Student: The target is a phosphohistidine phosphatase from Actinomycetes: MRDRQRRLVTVRHAKSDRTAEVADHDRPLAARGRREAPSAGRWLREHEGPVDLVRCSTAVRARETGELLLPELAAAARVEHEPRLYGADIGELLALVRELPDEDRTVLLIAHNPGLEELVTLLTGTSVELKTSGIAVLSAPGGWSDADAGWASLESHVTPRPSETS

The starting design is a 66-residue minibinder: QRMSPEERERFLDEFARRMQEVRGRSRRERLRALYDFLDQNLPALRDFRFFRRIYRHMRSELRADQ

Predicted structure:
């Protein structure tokens, strides 16, 4: 009963509306982003399974991504909105990962580039391009407090999208 | 002087290989090994903002752990 494996799932928020006349933090999803975000949730249901905790940036585009993604998951997850994820650099992201509760084995972060891409590359050594609604799934043999360079392996990197039929 | 595309690819491949080699070691051991690799390859850091950032991060973590 001592399975210490941790899974970190990262999702870059869906496509935002750059024409909105609001502060950056409050910029909402574009129509395309609203169509695409549920596909990330369906992919996670089908390929990852249950998520214990979702940590989501407070930016409107991230919260809206979560609102569209979460209903698609295999089971309800505990959701925490985290202001520190908004515009987080790599050091801030590492601190947030290291603080994660030991009992949460699979954690989903919904956040922003470039920090997310840099975090994935640092933790796994594999460079990824994380597009909007894109997902990277990492697995680590050690606990959250051990997170830093070389901590994890990259298990999946995908950009789920709705049906491509024209 | 900037690296050629081939030189950049080799550096990235070597870094990825080093990351694989340290997996399973303690955090401090991983940081020391990877920091030493980057410190021995400082000219490459001019071509990669990411590696400049993680070089500074690793240095800071190693100093804070003292």
């Amino acid at each position: 009963m001592r399975d210490r494996q941790r899974r970190l799932v990262t999702v870059r928020h869906a496509k935002s509306d750059r024409t909105a006349e609001v502060a950056d933090h409050d910029r909402p999803l574009a129509a395309r982003g609203r169509r695409e975000a549920p596909s990330a949730g369906r992919w996670l249901r089908e390929h990852e399974g249950p998520v214990d905790l979702v940590r989501c940036s407070t930016a409107v585009r991230a919260r809206e991504t979560g609102e569209l993604l979460l209903p698609e998951l295999a089971a309800a997850a505990r959701v925490e909105h985290e202001p520190r994820l908004y515009g987080a650099d790599i050091g801030e992201l590492l601190a947030l990962v290291r603080e994660l509760p030991d009992e949460d084995r699979t954690v989903l972060l919904i956040a922003h580039n470039p920090g997310l891409e840099e975090l994935v590359t640092l933790l796994t050594g594999t460079s990824v391009e994380l597009k909007t609604s894109g997902i990277a799934v990492l697995s680590a043999p050690g606990g959250w407090s051990d997170a830093d360079a070389g901590w994890a392996s990259l298990e999946s990197h995908v950009t789920p999208r709705p049906s491509e039929t024209s | 002087q900037r690296m050629s595309p081939e030189e950049r690819e080799r550096f990235l491949d070597e870094f990825a290989r080093r990351m694989q080699e340290v997996r399973g070691r303690s955090r401090r051991e991983r940081l020391r090994a990877l920091y030493d690799f980057l410190d021995q390859n400082l000219p490459a850091l001019r071509d990669f903002r990411f590696f400049r950032r993680i070089y500074r991060h690793m240095r800071s973590e190693l100093r804070a752990d003292q």

How does it sit?

Tutor: All structures and binding effects here are computed by a model, not measured. The binder's fourth helix lays Phe50, Ile54 and His57 against target helices bearing Leu94, Glu118, Thr121 and Leu122. From its first two helices, Met19, Arg23, Arg27 and Arg30 reach target loops around Gly125 and Asp148. Every residue we name above 66 is the target's, and the parent is the best design so far.

Student: Is the F50N variant predicted to bind worse than the parent?

Tutor: No, they're comparable, so the parent stays. Phe50 packs against the target's Glu118, Thr121 and Leu122. Asparagine keeps Glu118 and hydrogen-bonds to Thr121 and Ser127, perhaps offsetting the lost packing.

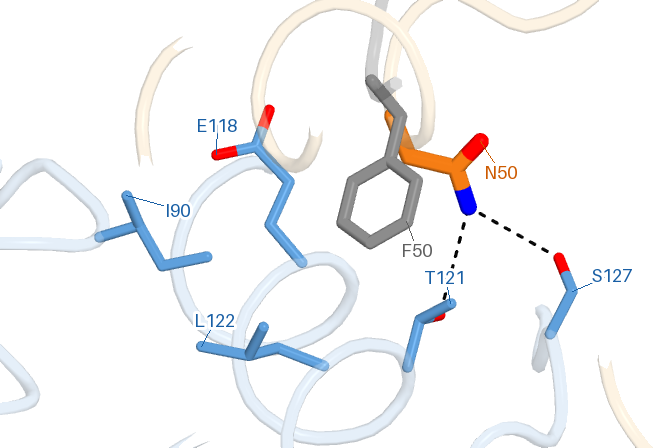
F50N near Glu118, Thr121 and Ser127, with the old side chain gray, the new orange and target residues blue. Here and below, any dashes link polar atoms that lie close in one sampled model; some don't hold up in repeat predictions, and the text doesn't count them.

Student: What's the predicted effect of M19I?

Tutor: Neutral. Met19, in the first helix, touches the target's Leu122, Gly125, Ala149 and Gly150. The shorter isoleucine reaches only Gly125, but Ile54 picks up target Ile90, which may compensate.

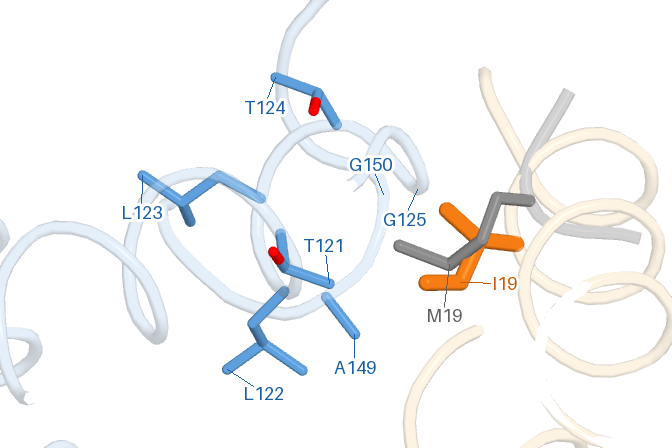
M19I near Leu122, Gly125, Ala149 and Gly150.

Student: Is the variant with L34P and E61W a poorer binder in the model?

Tutor: Yes, far poorer, with no reliable placement. Leu34 rests on the target's Ala149, and Glu61 forms a salt bridge with Arg98. Proline could break the second helix and tryptophan removes that charge pair, but we can't separate the two.

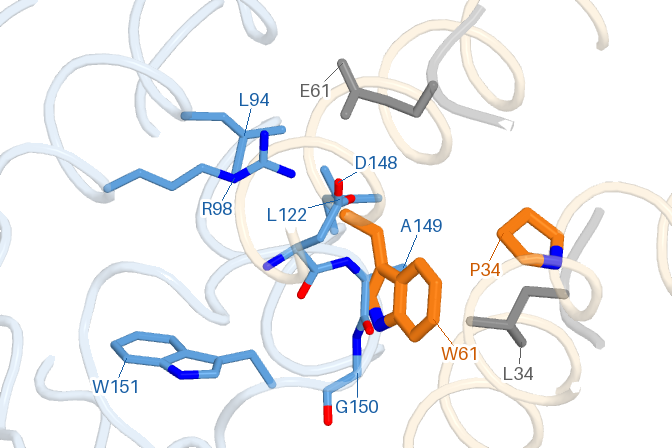
L34P and E61W in the parent's pose, near Arg98 and Ala149.

Student: Is R25T predicted to make the binder stickier?

Tutor: No, likely unchanged. Either side chain at this loop position only grazes the target's Asp146.

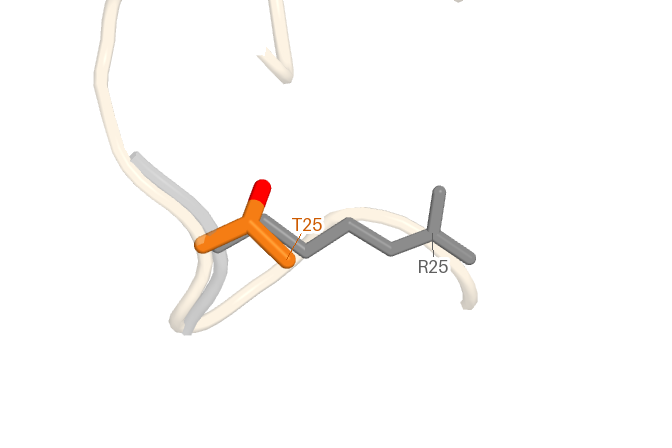
R25T, with no target residue close enough to draw.

Student: Would you expect L31I to loosen the hold?

Tutor: No, it's predicted to tighten it, and this variant becomes the parent. Both side chains pack against the target's Asp148 from the second helix. Arg27 gains a hydrogen bond to the backbone of target Ser145 but loses its salt bridge with Asp148, and some packing goes too, so the contacts don't explain the gain.

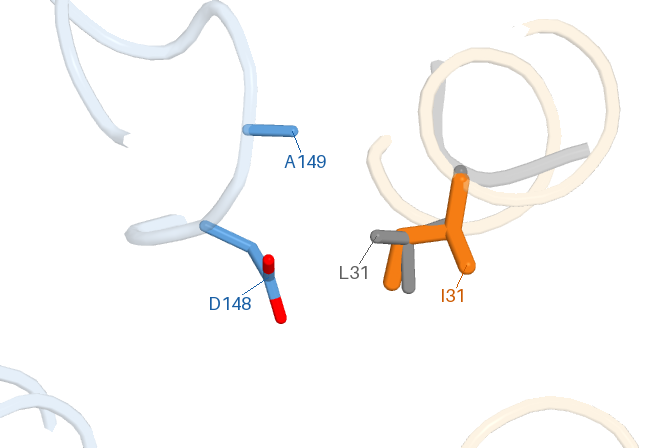
L31I beside Asp148 and Ala149.

Student: Does F50T come out worse than the parent?

Tutor: No, it's predicted to bind better and is carried forward. Threonine keeps the target's Glu118 and Thr121 while giving up Leu122. Binder residues Phe15, Met19 and Phe51 gain contacts with Gly125, Thr124 and Thr121, respectively. The smaller side chain may let the binder settle closer, though shrinking to asparagine brought no gain.

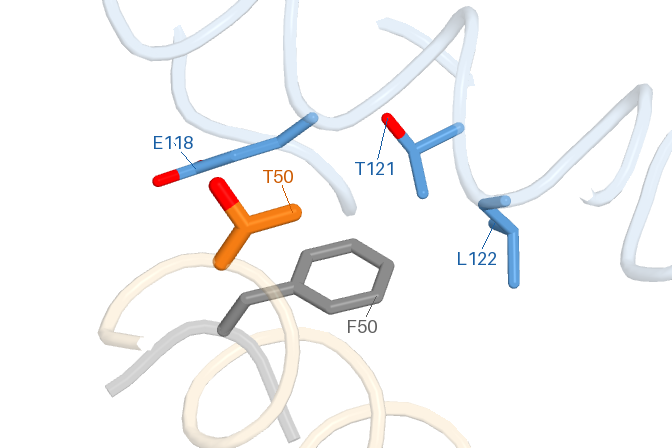
F50T beside Glu118, Thr121 and Leu122.

Student: What do F15I and I54E together do to predicted binding?

Tutor: The effect is strongly negative, leaving no dependable pose. In the parent, Phe15 touches the target's Gly125, and Ile54 covers Thr121 and Leu122. Burying a charge against leucine is plausibly costly, but either mutation could be responsible.

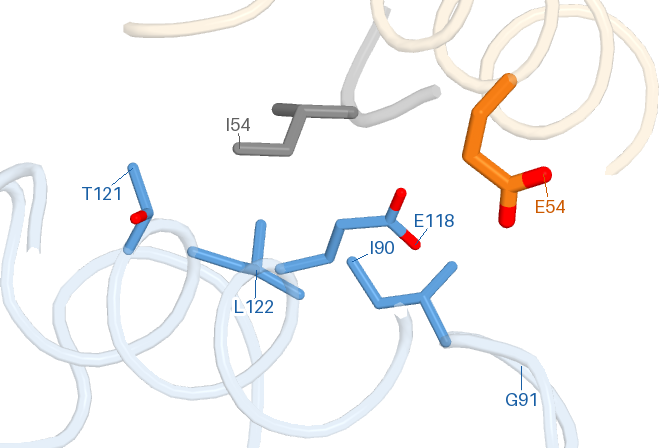
I54E in the parent's pose, near Glu118, Thr121 and Leu122.

Student: Is the H57Y variant predicted to be a poorer binder?

Tutor: Yes, much poorer, and the model can't place it confidently. His57 nestles among the target's Ile90, Leu94 and Leu122 and hydrogen-bonds to Asp148. Tyrosine could in principle do both jobs, so the cause is unclear.

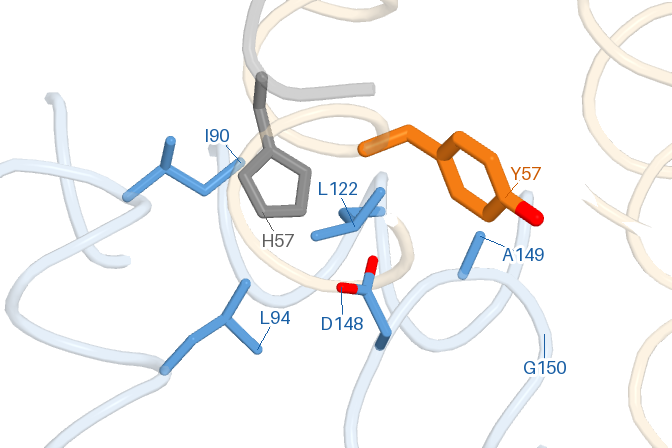
H57Y in the parent's pose, near Ile90, Leu94, Leu122 and Asp148.

Student: Is I54F likely to make it stickier?

Tutor: No, it's predicted to be far less sticky. Phenylalanine keeps the target's Thr121 but loses Leu122. The binder shifts, and Met19 and Arg23 both let go of target Thr124. The ring seems too bulky here.

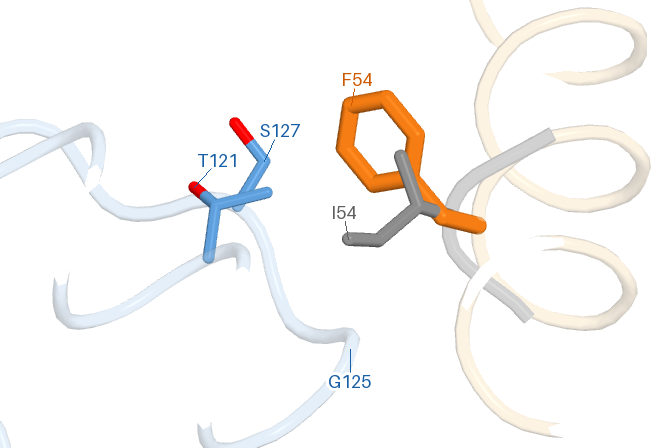
I54F near Thr121, Gly125 and Ser127, with the parent laid onto the new pose.

Student: Would you expect I54A to loosen the hold?

Tutor: Yes, greatly, with no convincing pose predicted. Alanine is probably too short to cover the target's Thr121 and Leu122 as isoleucine does.

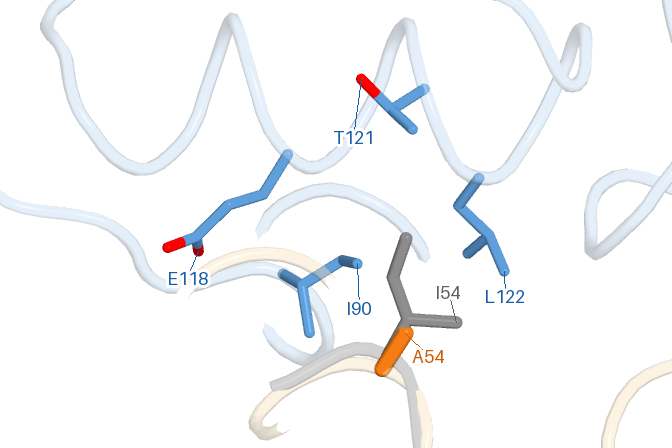
I54A in the parent's pose, near Thr121 and Leu122.

Student: Is R53I worse at binding in the model?

Tutor: Yes, far worse, and its placement is uncertain. Arg53, on the fourth helix, packs against the target's Glu118 and forms a salt bridge with it. Isoleucine has neither the reach nor the charge, which likely matters.

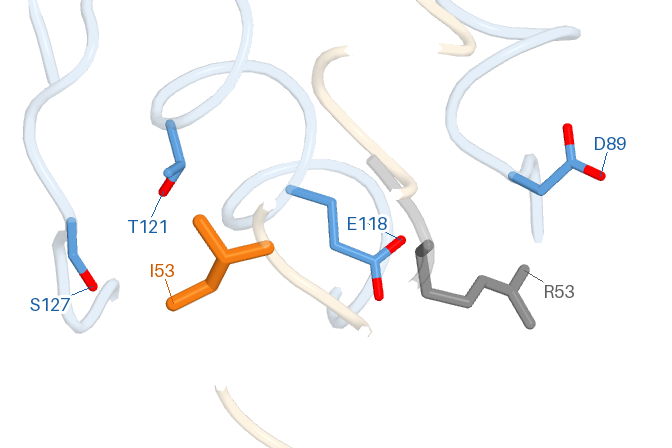
R53I in the parent's pose, near Asp89 and Glu118.

Student: What's the computed effect of I31M with M58Q?

Tutor: Strongly negative, with no trustworthy pose. Ile31 packs against the target's Asp148, while Met58 only skims Leu122 and Ala149. Disturbed packing within the binder is possible, but neither mutation can be singled out.

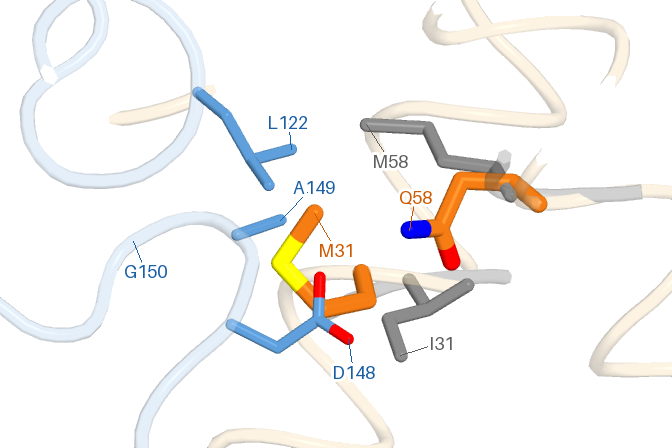
I31M and M58Q in the parent's pose, near Leu122, Asp148 and Ala149.

Student: Is H57Y combined with R63E predicted to be a poorer binder?

Tutor: No, a better one, and both mutations enter the parent. Tyr57 keeps histidine's packing on the target's Ile90, Leu94, Leu122 and Asp148, plus the hydrogen bond to Asp148. Arg27 regains its salt bridge there, and Phe51 reaches target Ser127. Position 63, late in the fourth helix, makes no lasting target contact either way. Since H57Y alone fared badly, R63E apparently helps indirectly, but the contacts don't show how.

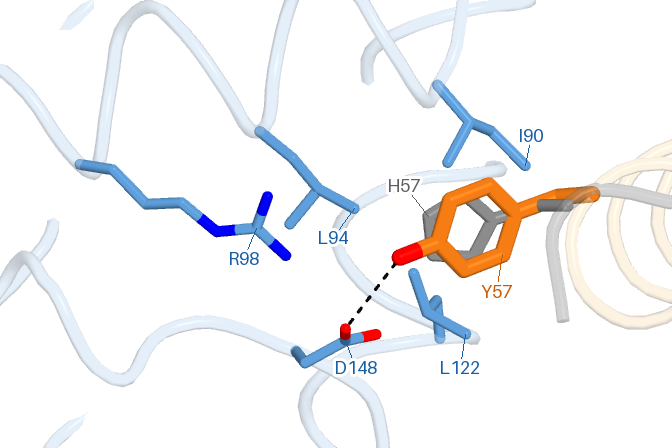
H57Y among Ile90, Leu94, Leu122 and Asp148.

Student: Is I54V likely to make the binder stickier?

Tutor: No, it's predicted to be less sticky. Valine, one carbon smaller, keeps the target's Leu122 but loses Thr121. Together with alanine and phenylalanine, that suggests a close size requirement.

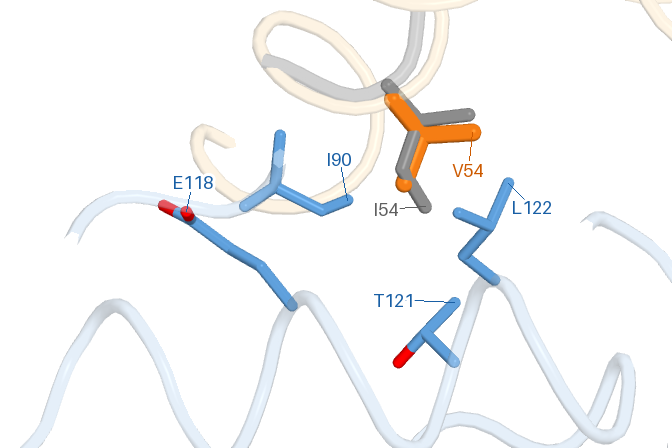
I54V beside Thr121 and Leu122.

Student: Would you expect Y57K to loosen the hold?

Tutor: Yes, sharply, and no firm pose is predicted. Lysine might pair with the target's Asp148, but it probably can't replace a ring against Ile90, Leu94 and Leu122.

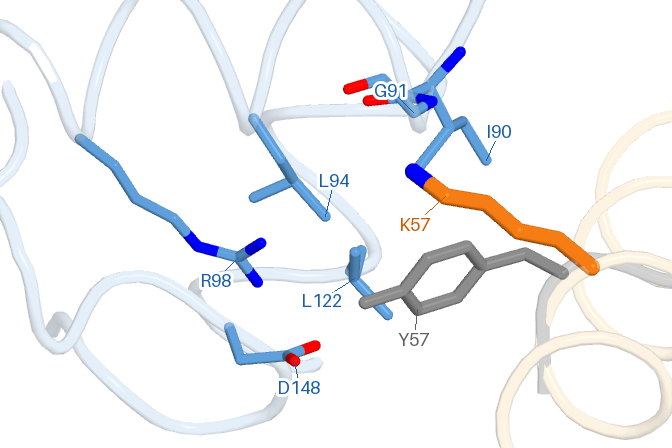
Y57K in the parent's pose, near Ile90, Leu94, Leu122 and Asp148.

Student: Is L34E predicted to bind worse?

Tutor: Yes, far worse. Leu34 now just brushes the target's Ala149, and glutamate makes no stable contact. Arg27 and Arg30 rearrange their polar contacts, and Met19 loses target Thr124. So large a drop may mean that leucine supports the binder's own fold.

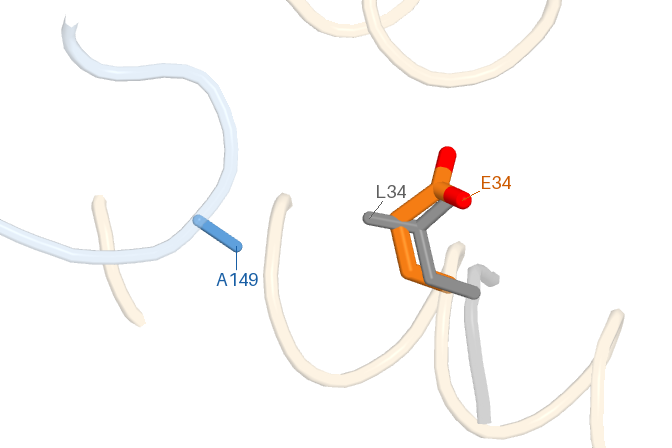
L34E near Ala149.

Student: What's the predicted effect of M58W?

Tutor: Neutral, so methionine stays. Tryptophan turns glancing contacts with the target's Leu122 and Ala149 into real packing and hydrogen-bonds to Asp148. But Arg27 loses its salt bridge and Tyr57 its packing with that aspartate, so the changes may cancel.

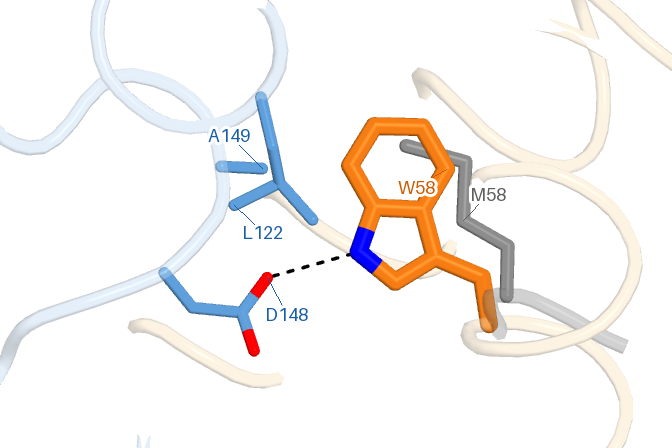
M58W beside Leu122, Asp148 and Ala149.

Student: Is the variant with M19P and F51V a poorer binder in the model?

Tutor: Yes, far poorer, without a credible pose. Met19 spans the target's Thr124, Gly125, Ala149 and Gly150, and Phe51 covers Thr121 and Ser127. Proline may distort the first helix and valine offers less surface, so either could be the cause.

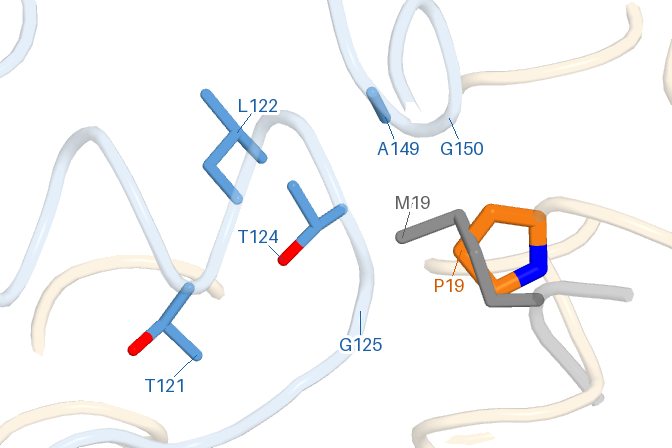
M19P in the parent's pose, near Thr124, Gly125, Ala149 and Gly150.

Student: Is M58E predicted to make it stickier?

Tutor: No, likely unchanged. Glutamate replaces methionine's slight contacts with a negative charge near the target's Asp148. Arg27 loses its salt bridge there, but it and Arg30 gain hydrogen bonds to the target's backbone, perhaps compensating.

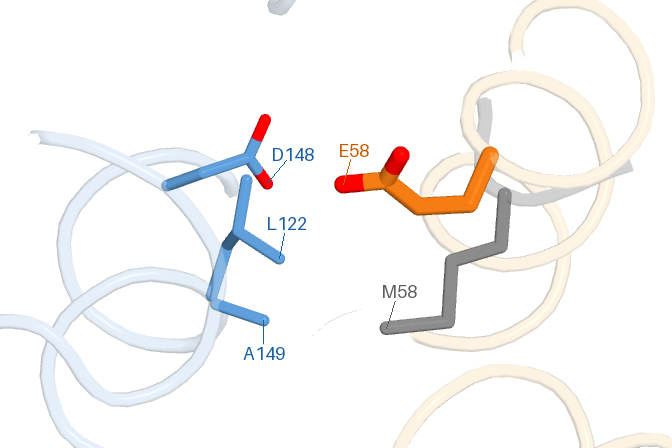
M58E near Leu122, Asp148 and Ala149.

Student: Which design comes out best overall?

Tutor: The one carrying L31I, F50T, H57Y and R63E, with a confidently modelled interface and far better predicted binding than the start: QRMSPEERERFLDEFARRMQEVRGRSRRERIRALYDFLDQNLPALRDFRTFRRIYRYMRSELEADQ

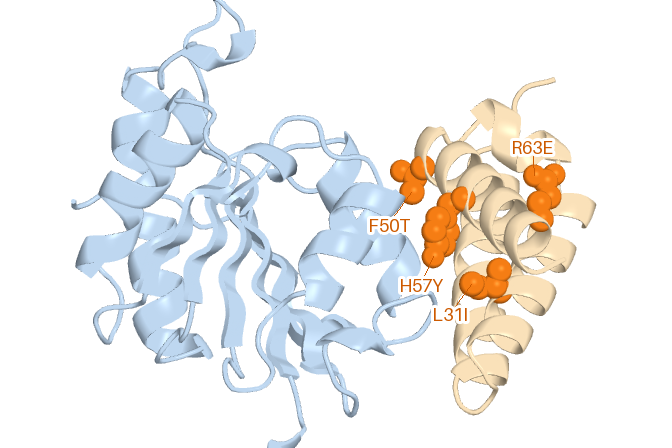
The final complex, with the target pale blue, the binder pale orange and side chains that differ from the start as orange spheres.

Student: What does this target want from a binder?

Tutor: The predictions favor a closely fitted fourth helix. That means isoleucine at 54 over the target's Thr121 and Leu122, a small threonine at 50, and arginine at 53 beside Glu118. Position 57 suits a ring that packs on Ile90, Leu94 and Leu122 while hydrogen-bonding to Asp148, though tyrosine helps only alongside Glu63.

Elsewhere, they favor isoleucine at 31 and leucine at 34. The best design also keeps Met19 and Phe51 for packing, Arg23 and Arg30 for hydrogen bonds to the target's backbone, and Arg27 for a salt bridge with Asp148. Positions 25 and 58 tolerate the single mutations tried. The predictions argue against resizing 54, removing the arginine at 53, or putting lysine at 57 or glutamate at 34. Helical prolines also look risky, though they appear only in paired mutations.